How does an antibody grip a greasy surface while satisfying the charges and exposed backbone around it? That is the problem posed by this HPr domain-containing protein from Lachnospiraceae. Its helices display methionine, leucine and isoleucine, with lysines, aspartates and a strand alongside.

Target sequence: MEIRIKLNTVKNAMLFATVCDNYEEDIDYICGRYQIDAKSILGIMGIGLERECTVVFHSEDEYVKNKFKEDMKLWIVEE

Starting antibody Fv: VH: QVQLVQSGAEVKKPGSSVKVSCKASGGTSDYYELSWVRQAPGQGLEYLGYILHLFGFTRYNQKFKGRVTITADKSTSTAYMELSSLRSEDTAVYYCARWELYDEGSYVDVYWGQGTMVTVSS VL: DVVMTQSPLSLPVTLGQPASISCRSSQSQPPGTAELYVYWFQQRPGQSPRRLIYKASNRFSGVPDRFSGSGSGTDFTLKISRVEAEDVGVYYCMQIVNTTYTFGQGTKLEIK

A model of the two together, with the target as the first chain:
Amino acid sequence: MEIRIKLNTVKNAMLFATVCDNYEEDIDYICGRYQIDAKSILGIMGIGLERECTVVFHSEDEYVKNKFKEDMKLWIVEE
Amino acid sequence: QVQLVQSGAEVKKPGSSVKVSCKASGGTSDYYELSWVRQAPGQGLEYLGYILHLFGFTRYNQKFKGRVTITADKSTSTAYMELSSLRSEDTAVYYCARWELYDEGSYVDVYWGQGTMVTVSS
Amino acid sequence: DVVMTQSPLSLPVTLGQPASISCRSSQSQPPGTAELYVYWFQQRPGQSPRRLIYKASNRFSGVPDRFSGSGSGTDFTLKISRVEAEDVGVYYCMQIVNTTYTFGQGTKLEIK
Repeated sequence: MEIRIKLNTVKNAMLFATVCDNYEEDIDYICGRYQIDAKSILGIMGIGLERECTVVFHSEDEYVKNKFKEDMKLWIVEE
Repeated sequence: QVQLVQSGAEVKKPGSSVKVSCKASGGTSDYYELSWVRQAPGQGLEYLGYILHLFGFTRYNQKFKGRVTITADKSTSTAYMELSSLRSEDTAVYYCARWELYDEGSYVDVYWGQGTMVTVSS
Repeated sequence: DVVMTQSPLSLPVTLGQPASISCRSSQSQPPGTAELYVYWFQQRPGQSPRRLIYKASNRFSGVPDRFSGSGSGTDFTLKISRVEAEDVGVYYCMQIVNTTYTFGQGTKLEIK
């Protein structure tokens, strides 16, 4: 499942990384050519906060995917 | 300018525990990751784990999982690392490292404590 | 497990001459990603580590411009353009992998 997000602040980045760490699934944070572990606050800081990135949540479980999407709601970028 | 002051040197017996403190002053960021790193005599640097300030979330190097506990007290700006079931191999200088996280430019900076010598001997 | 391998482990240098330290990661990262996680630290004799380089090539504030970092993929380099007496110490590369810090073995820089 792919979700477009924008974190904007360190507070949001710390919350996002903490939320991601509550999931056993692999979660990628992809911004342009960079792909990092979404659970790494130092990696997220290295990429930057004021850009749109794609979060890739690796699961086939619809319940878990929906829960993750709800957790991401504050940061989702709508087109 | 962040300053990190650690507790004093300790001499411990095998099988006991040690708790090292790291007090921060002068910090400008409300958000940080604080990690612990050790250095055995004449050896390199070895990571133990970290705590995220805002939510108290911790992660540990799996090598030390079960023996290391990292905590923080926000009211005193002090972090702690406790290592249990001490062995002679745990003799090292223990450092705290604080990663300051800044909104502007997504900048990261890192500061190190002065180190705490822990000697484990019978 | 990821290993960071430094070369050389001992580096005697004449004052005013250049120095170069290599660091190699045992693990490939996704293309263009590895350098985001690479840091260099300096540890002077009897002191704690101090910051030098972040994101493989960026100097931390207050680091003299004689220090420079470069590299990508699995190979990274720290250079000192003109070694000064205060540069004596051990230099560590570090990479963050799966939220874990992995340090190189250290390179001891000495003045001849």

H: and L: mark the binder's heavy and light chains, each numbered sequentially, and target residues have no prefix. All structures and binding effects here are computed, not measured. Each design makes swaps in the template, the best variant so far.

The binder bearing H:S106I + L:L36F is predicted to underperform the template. In CDR-H3, isoleucine touches M45, G48 and L49 but loses serine's hydrogen bond to the L49 backbone. In CDR-L1, phenylalanine keeps Y34 and I47 and adds I36 and G46. The extra bulk may fit poorly at either position.

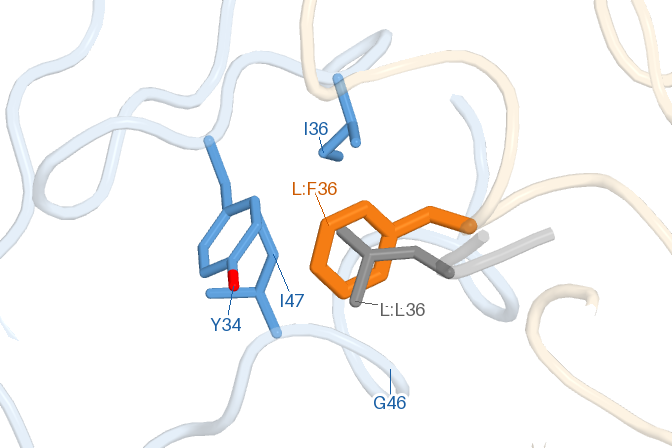
L:L36F beside Y34, I36, G46 and I47, with the old side chain gray, the new one orange and target residues blue. The close-ups each come from a single predicted structure, whose polar contacts are dashed; only those that persist from model to model count as bonds in the text.

With H:L52F + H:W99I, predicted binding comes out far weaker. The original leucine rests against M14 and the tryptophan against L42, while the variant has no reliable pose. Both replacements are hydrophobic, which suggests that shape matters too.

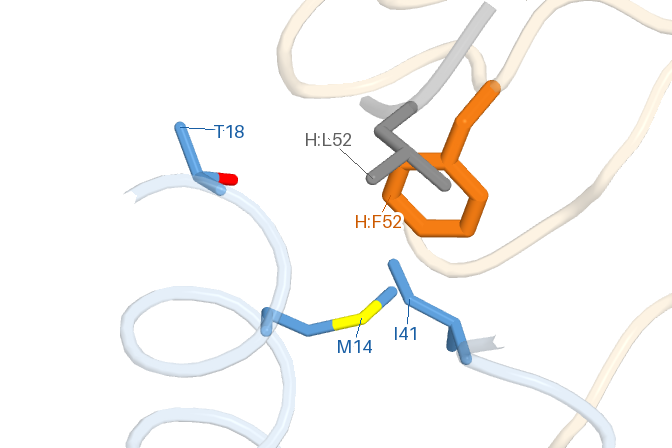
H:L52F near M14, T18 and I41.

As for H:Y31W + H:D103Q, the modelled binder ends up binding about as well as before. Tryptophan covers V10, K11 and M14 just as tyrosine does. Glutamine preserves aspartate's hydrogen bond to the V10 backbone and adds one to that of N8. The template stays.

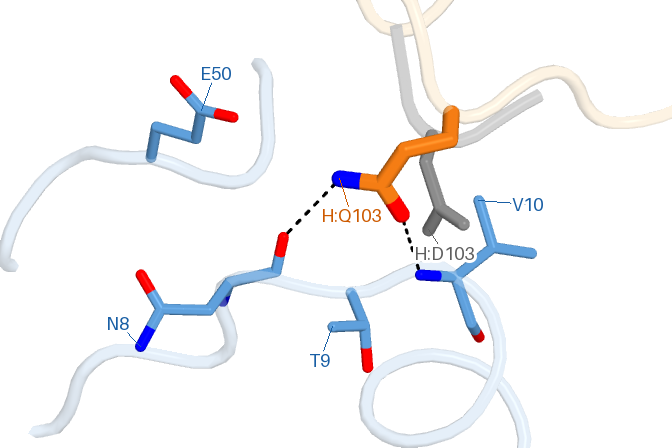
H:D103Q with N8, T9, V10 and E50.

H:S106V + L:T33E greatly weakens predicted binding. The original residues hydrogen-bond to the backbone at L49 and Q35 respectively. Branching at the first position or charge at the second could be responsible, but there is no trustworthy pose to consult.

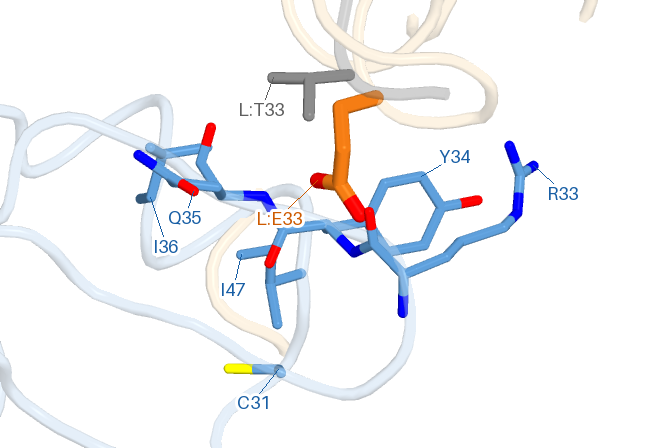
L:T33E laid onto the template's pose, near Y34, Q35 and I36.

The binder bearing H:L101R + L:Y37F falls far short of the template in the prediction, with no dependable placement. H:L101 normally nestles among V10, M14, I41 and M45, probably a poor home for a charge. The other swap removes a hydroxyl from the ring touching I36 and G43, and its share is unknown.

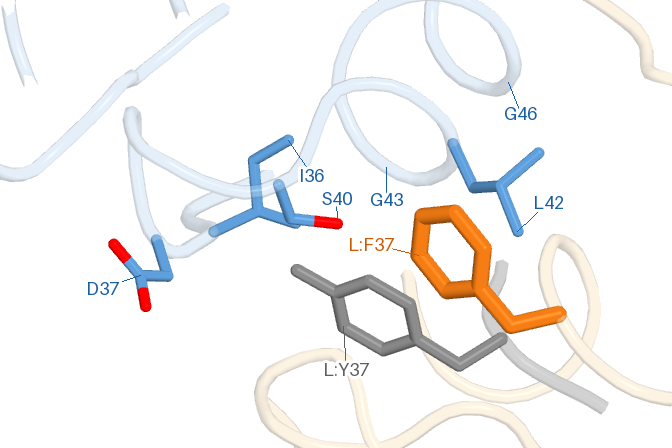
L:Y37F near I36, L42 and G43.

With L:P31Q + L:G32D, computed binding comes out about equal to the template's. These CDR-L1 positions only graze the area around R33, before and after, which may explain their tolerance. Neither swap is kept.

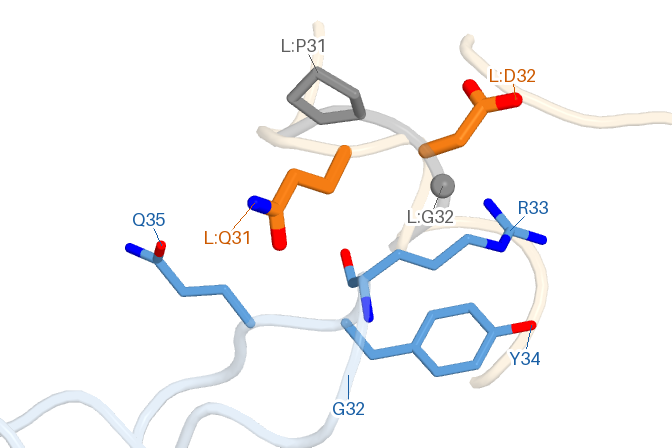
L:P31Q + L:G32D beside R33, Y34 and Q35.

As for H:L101S + L:T99E, the binder is expected to bind far worse, and its pose is uncertain. Serine likely leaves leucine's hydrophobic niche underfilled. In CDR-L3, glutamate replaces a threonine lying against K39 and S40, and any attraction to the lysine is evidently insufficient.

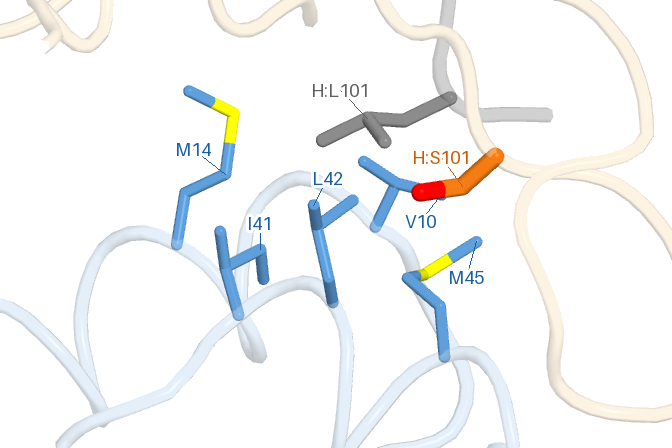
H:L101S laid onto the template's pose, among V10, M14, I41, L42 and M45.

H:F55Q + H:D103T sharply weakens modelled binding. One swap removes the CDR-H2 ring that covers L15, and the other replaces the aspartate bonded to the V10 backbone. No convincing complex emerges to show which matters more.

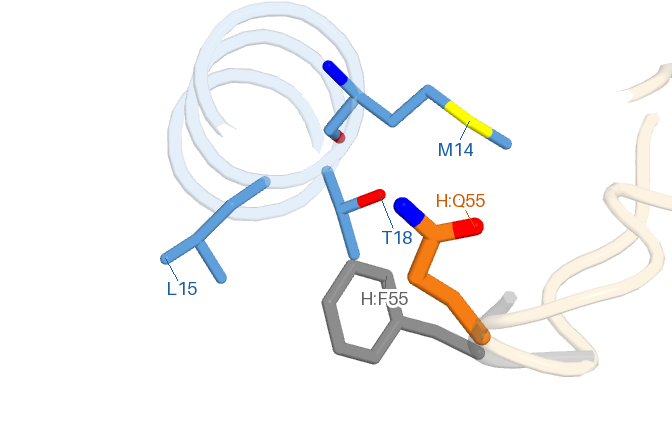
H:F55Q laid onto the template's pose, near M14, L15 and T18.

The binder bearing H:Y102D + L:Y39Q is predicted to underperform badly and has no settled pose. H:Y102 only brushes V10 and M45, as L:Y39 does L42, so target contacts don't explain the loss. The rings may support the antibody's own loops.

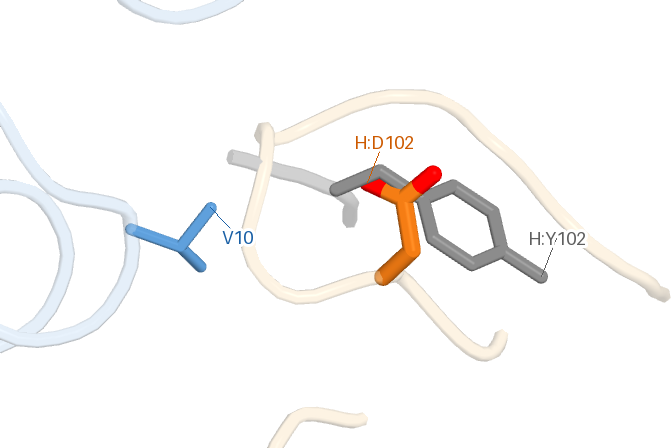
H:Y102D near V10.

With H:L101Y + H:S106T, predicted binding comes out weaker. Tyrosine retains leucine's partners and reaches L42, while threonine touches M45 and G46 without bonding to L49. Elsewhere, H:E33 loses L42 and H:L54 shifts from M14 to K11, hinting that the larger side chains displace their neighbors.

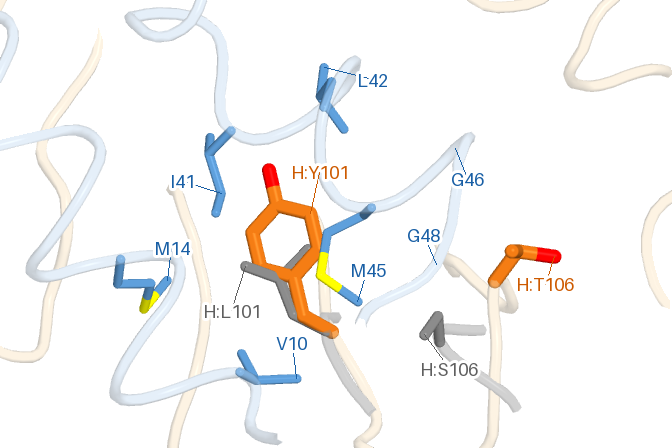
H:L101Y + H:S106T with V10, M14, I41, L42, M45 and G46.

As for H:Y31N + L:Y37L, the modelled binder ends up binding better. In CDR-H1, asparagine keeps V10 and M14 and turns simple contact with K11 into a hydrogen bond, a natural match for lysine. Leucine holds I36 but gives up G43, while L:N98 gains contact with D37 and a backbone hydrogen bond to S40. The swaps share the credit, and both enter the template.

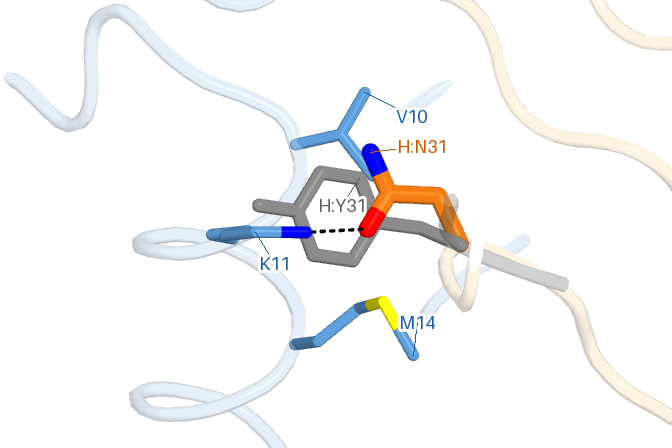
H:Y31N beside V10, K11 and M14.

H:D103M + L:G32I greatly weakens computed binding. Methionine touches N8, T9, L49 and E50 but abandons the V10 backbone bond, while isoleucine presses against R33 and Y34, which glycine only skims. Added packing may be poor compensation for an unsatisfied backbone group.

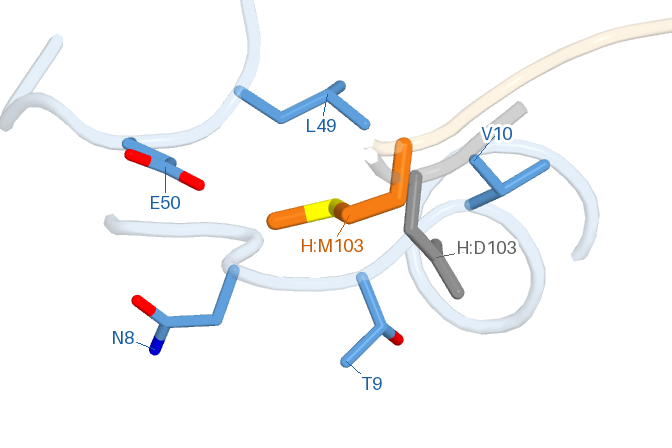
H:D103M among N8, T9, V10, L49 and E50.

The binder bearing H:D30I + H:R59S is predicted to trail the template by a wide margin. H:D30 hardly reaches M14, whereas H:R59 forms a salt bridge with D21 that serine cannot. Without a credible pose, the cause stays open, and an effect of isoleucine on CDR-H1 itself is possible.

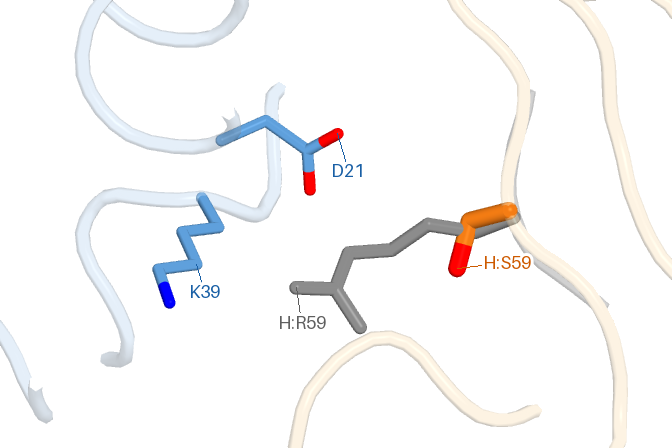
H:R59S laid onto the template's pose, near D21 and K39.

With L:V38L + L:N98K, predicted binding comes out stronger. Lysine lies against D37 as asparagine does, now with a complementary charge, though no salt bridge appears. Position L:38 makes no consistent target contact with either side chain, so any contribution is probably indirect. Both swaps join the template.

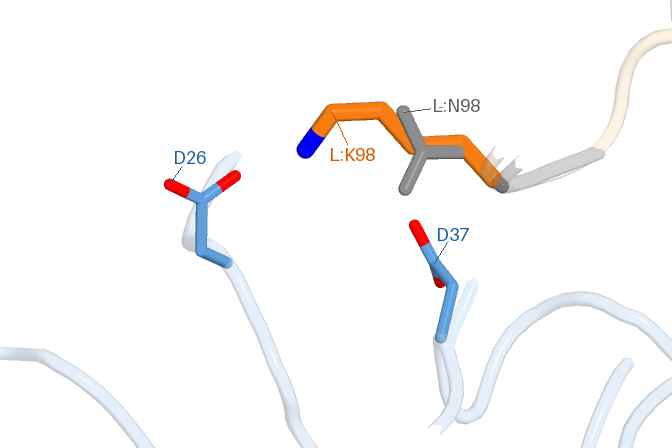
L:N98K with D26 and D37.

As for H:R59N + H:S106A, the binder is expected to bind about as well as before. Asparagine forfeits the D21 salt bridge, and alanine touches M45, G48 and L49 without serine's hydrogen bond. Neither interaction seems essential, so the earlier losses involving H:106 may reflect branching or the accompanying swaps. The template is retained.

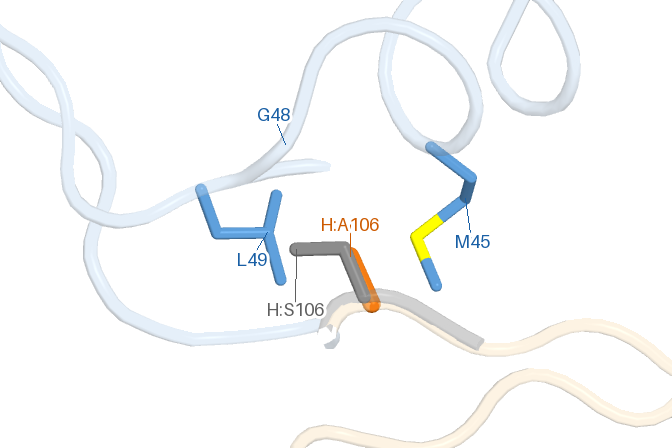
H:S106A beside M45, G48 and L49.

H:S106G + L:T33S leaves modelled binding essentially unchanged and is not carried forward. Glycine gives up the L49 bond and most contact with M45 and G48. At L:33, serine maintains threonine's bond to the Q35 backbone, suggesting that the hydroxyl is enough.

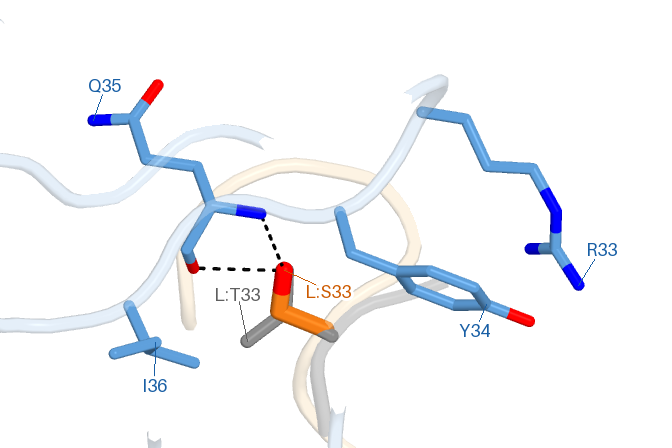
L:T33S alongside R33, Y34, Q35 and I36.

The binder bearing H:F57H + L:Y101H is predicted to outperform the template. In CDR-H2, histidine keeps phenylalanine's contacts with T18 and D21 and adds a hydrogen bond to D21. In CDR-L3, the smaller ring largely lets go of L42. The new bond plausibly drives the gain, though neither swap is tested alone. Both are kept.

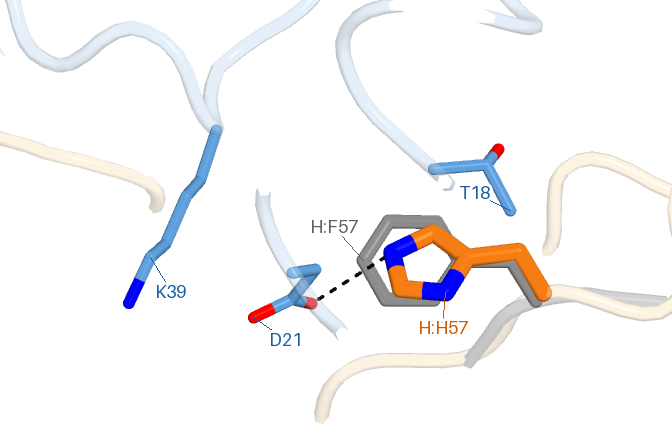
H:F57H near T18, D21 and K39.

The best design overall carries H:Y31N + H:F57H + L:Y37L + L:V38L + L:N98K + L:Y101H. It has a confidently modelled interface and is predicted to bind far better than the start.

Its sequence: VH: QVQLVQSGAEVKKPGSSVKVSCKASGGTSDNYELSWVRQAPGQGLEYLGYILHLFGHTRYNQKFKGRVTITADKSTSTAYMELSSLRSEDTAVYYCARWELYDEGSYVDVYWGQGTMVTVSS VL: DVVMTQSPLSLPVTLGQPASISCRSSQSQPPGTAELLLYWFQQRPGQSPRRLIYKASNRFSGVPDRFSGSGSGTDFTLKISRVEAEDVGVYYCMQIVKTTHTFGQGTKLEIK

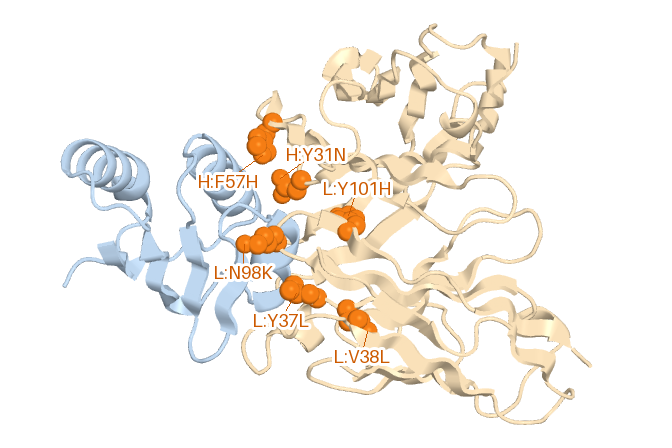
The final complex, with the target pale blue, the binder pale orange and side chains that differ from the start as orange spheres.

So what does this target want? The predictions favor a closely fitted hydrophobic center: leucine at H:101 among V10, M14, I41 and M45, supported by H:L52, H:F55 and H:W99, with leucines at L:36 and L:37 against the strand. Around it, they favor matched polar groups: asparagine at H:31 for K11, histidine at H:57 for D21 and lysine at L:98 near D37. Exposed backbone suits aspartate or glutamine at H:103 and a small hydroxyl side chain at L:33.

Because the swaps come in pairs, single-position rules remain inferences. Still, the predictions favor keeping H:106 small and unbranched and preserving H:Y102 and L:Y39. They argue against charged, tiny or aromatic residues at H:101, and against trading the backbone bond at H:103 for extra hydrophobic contact.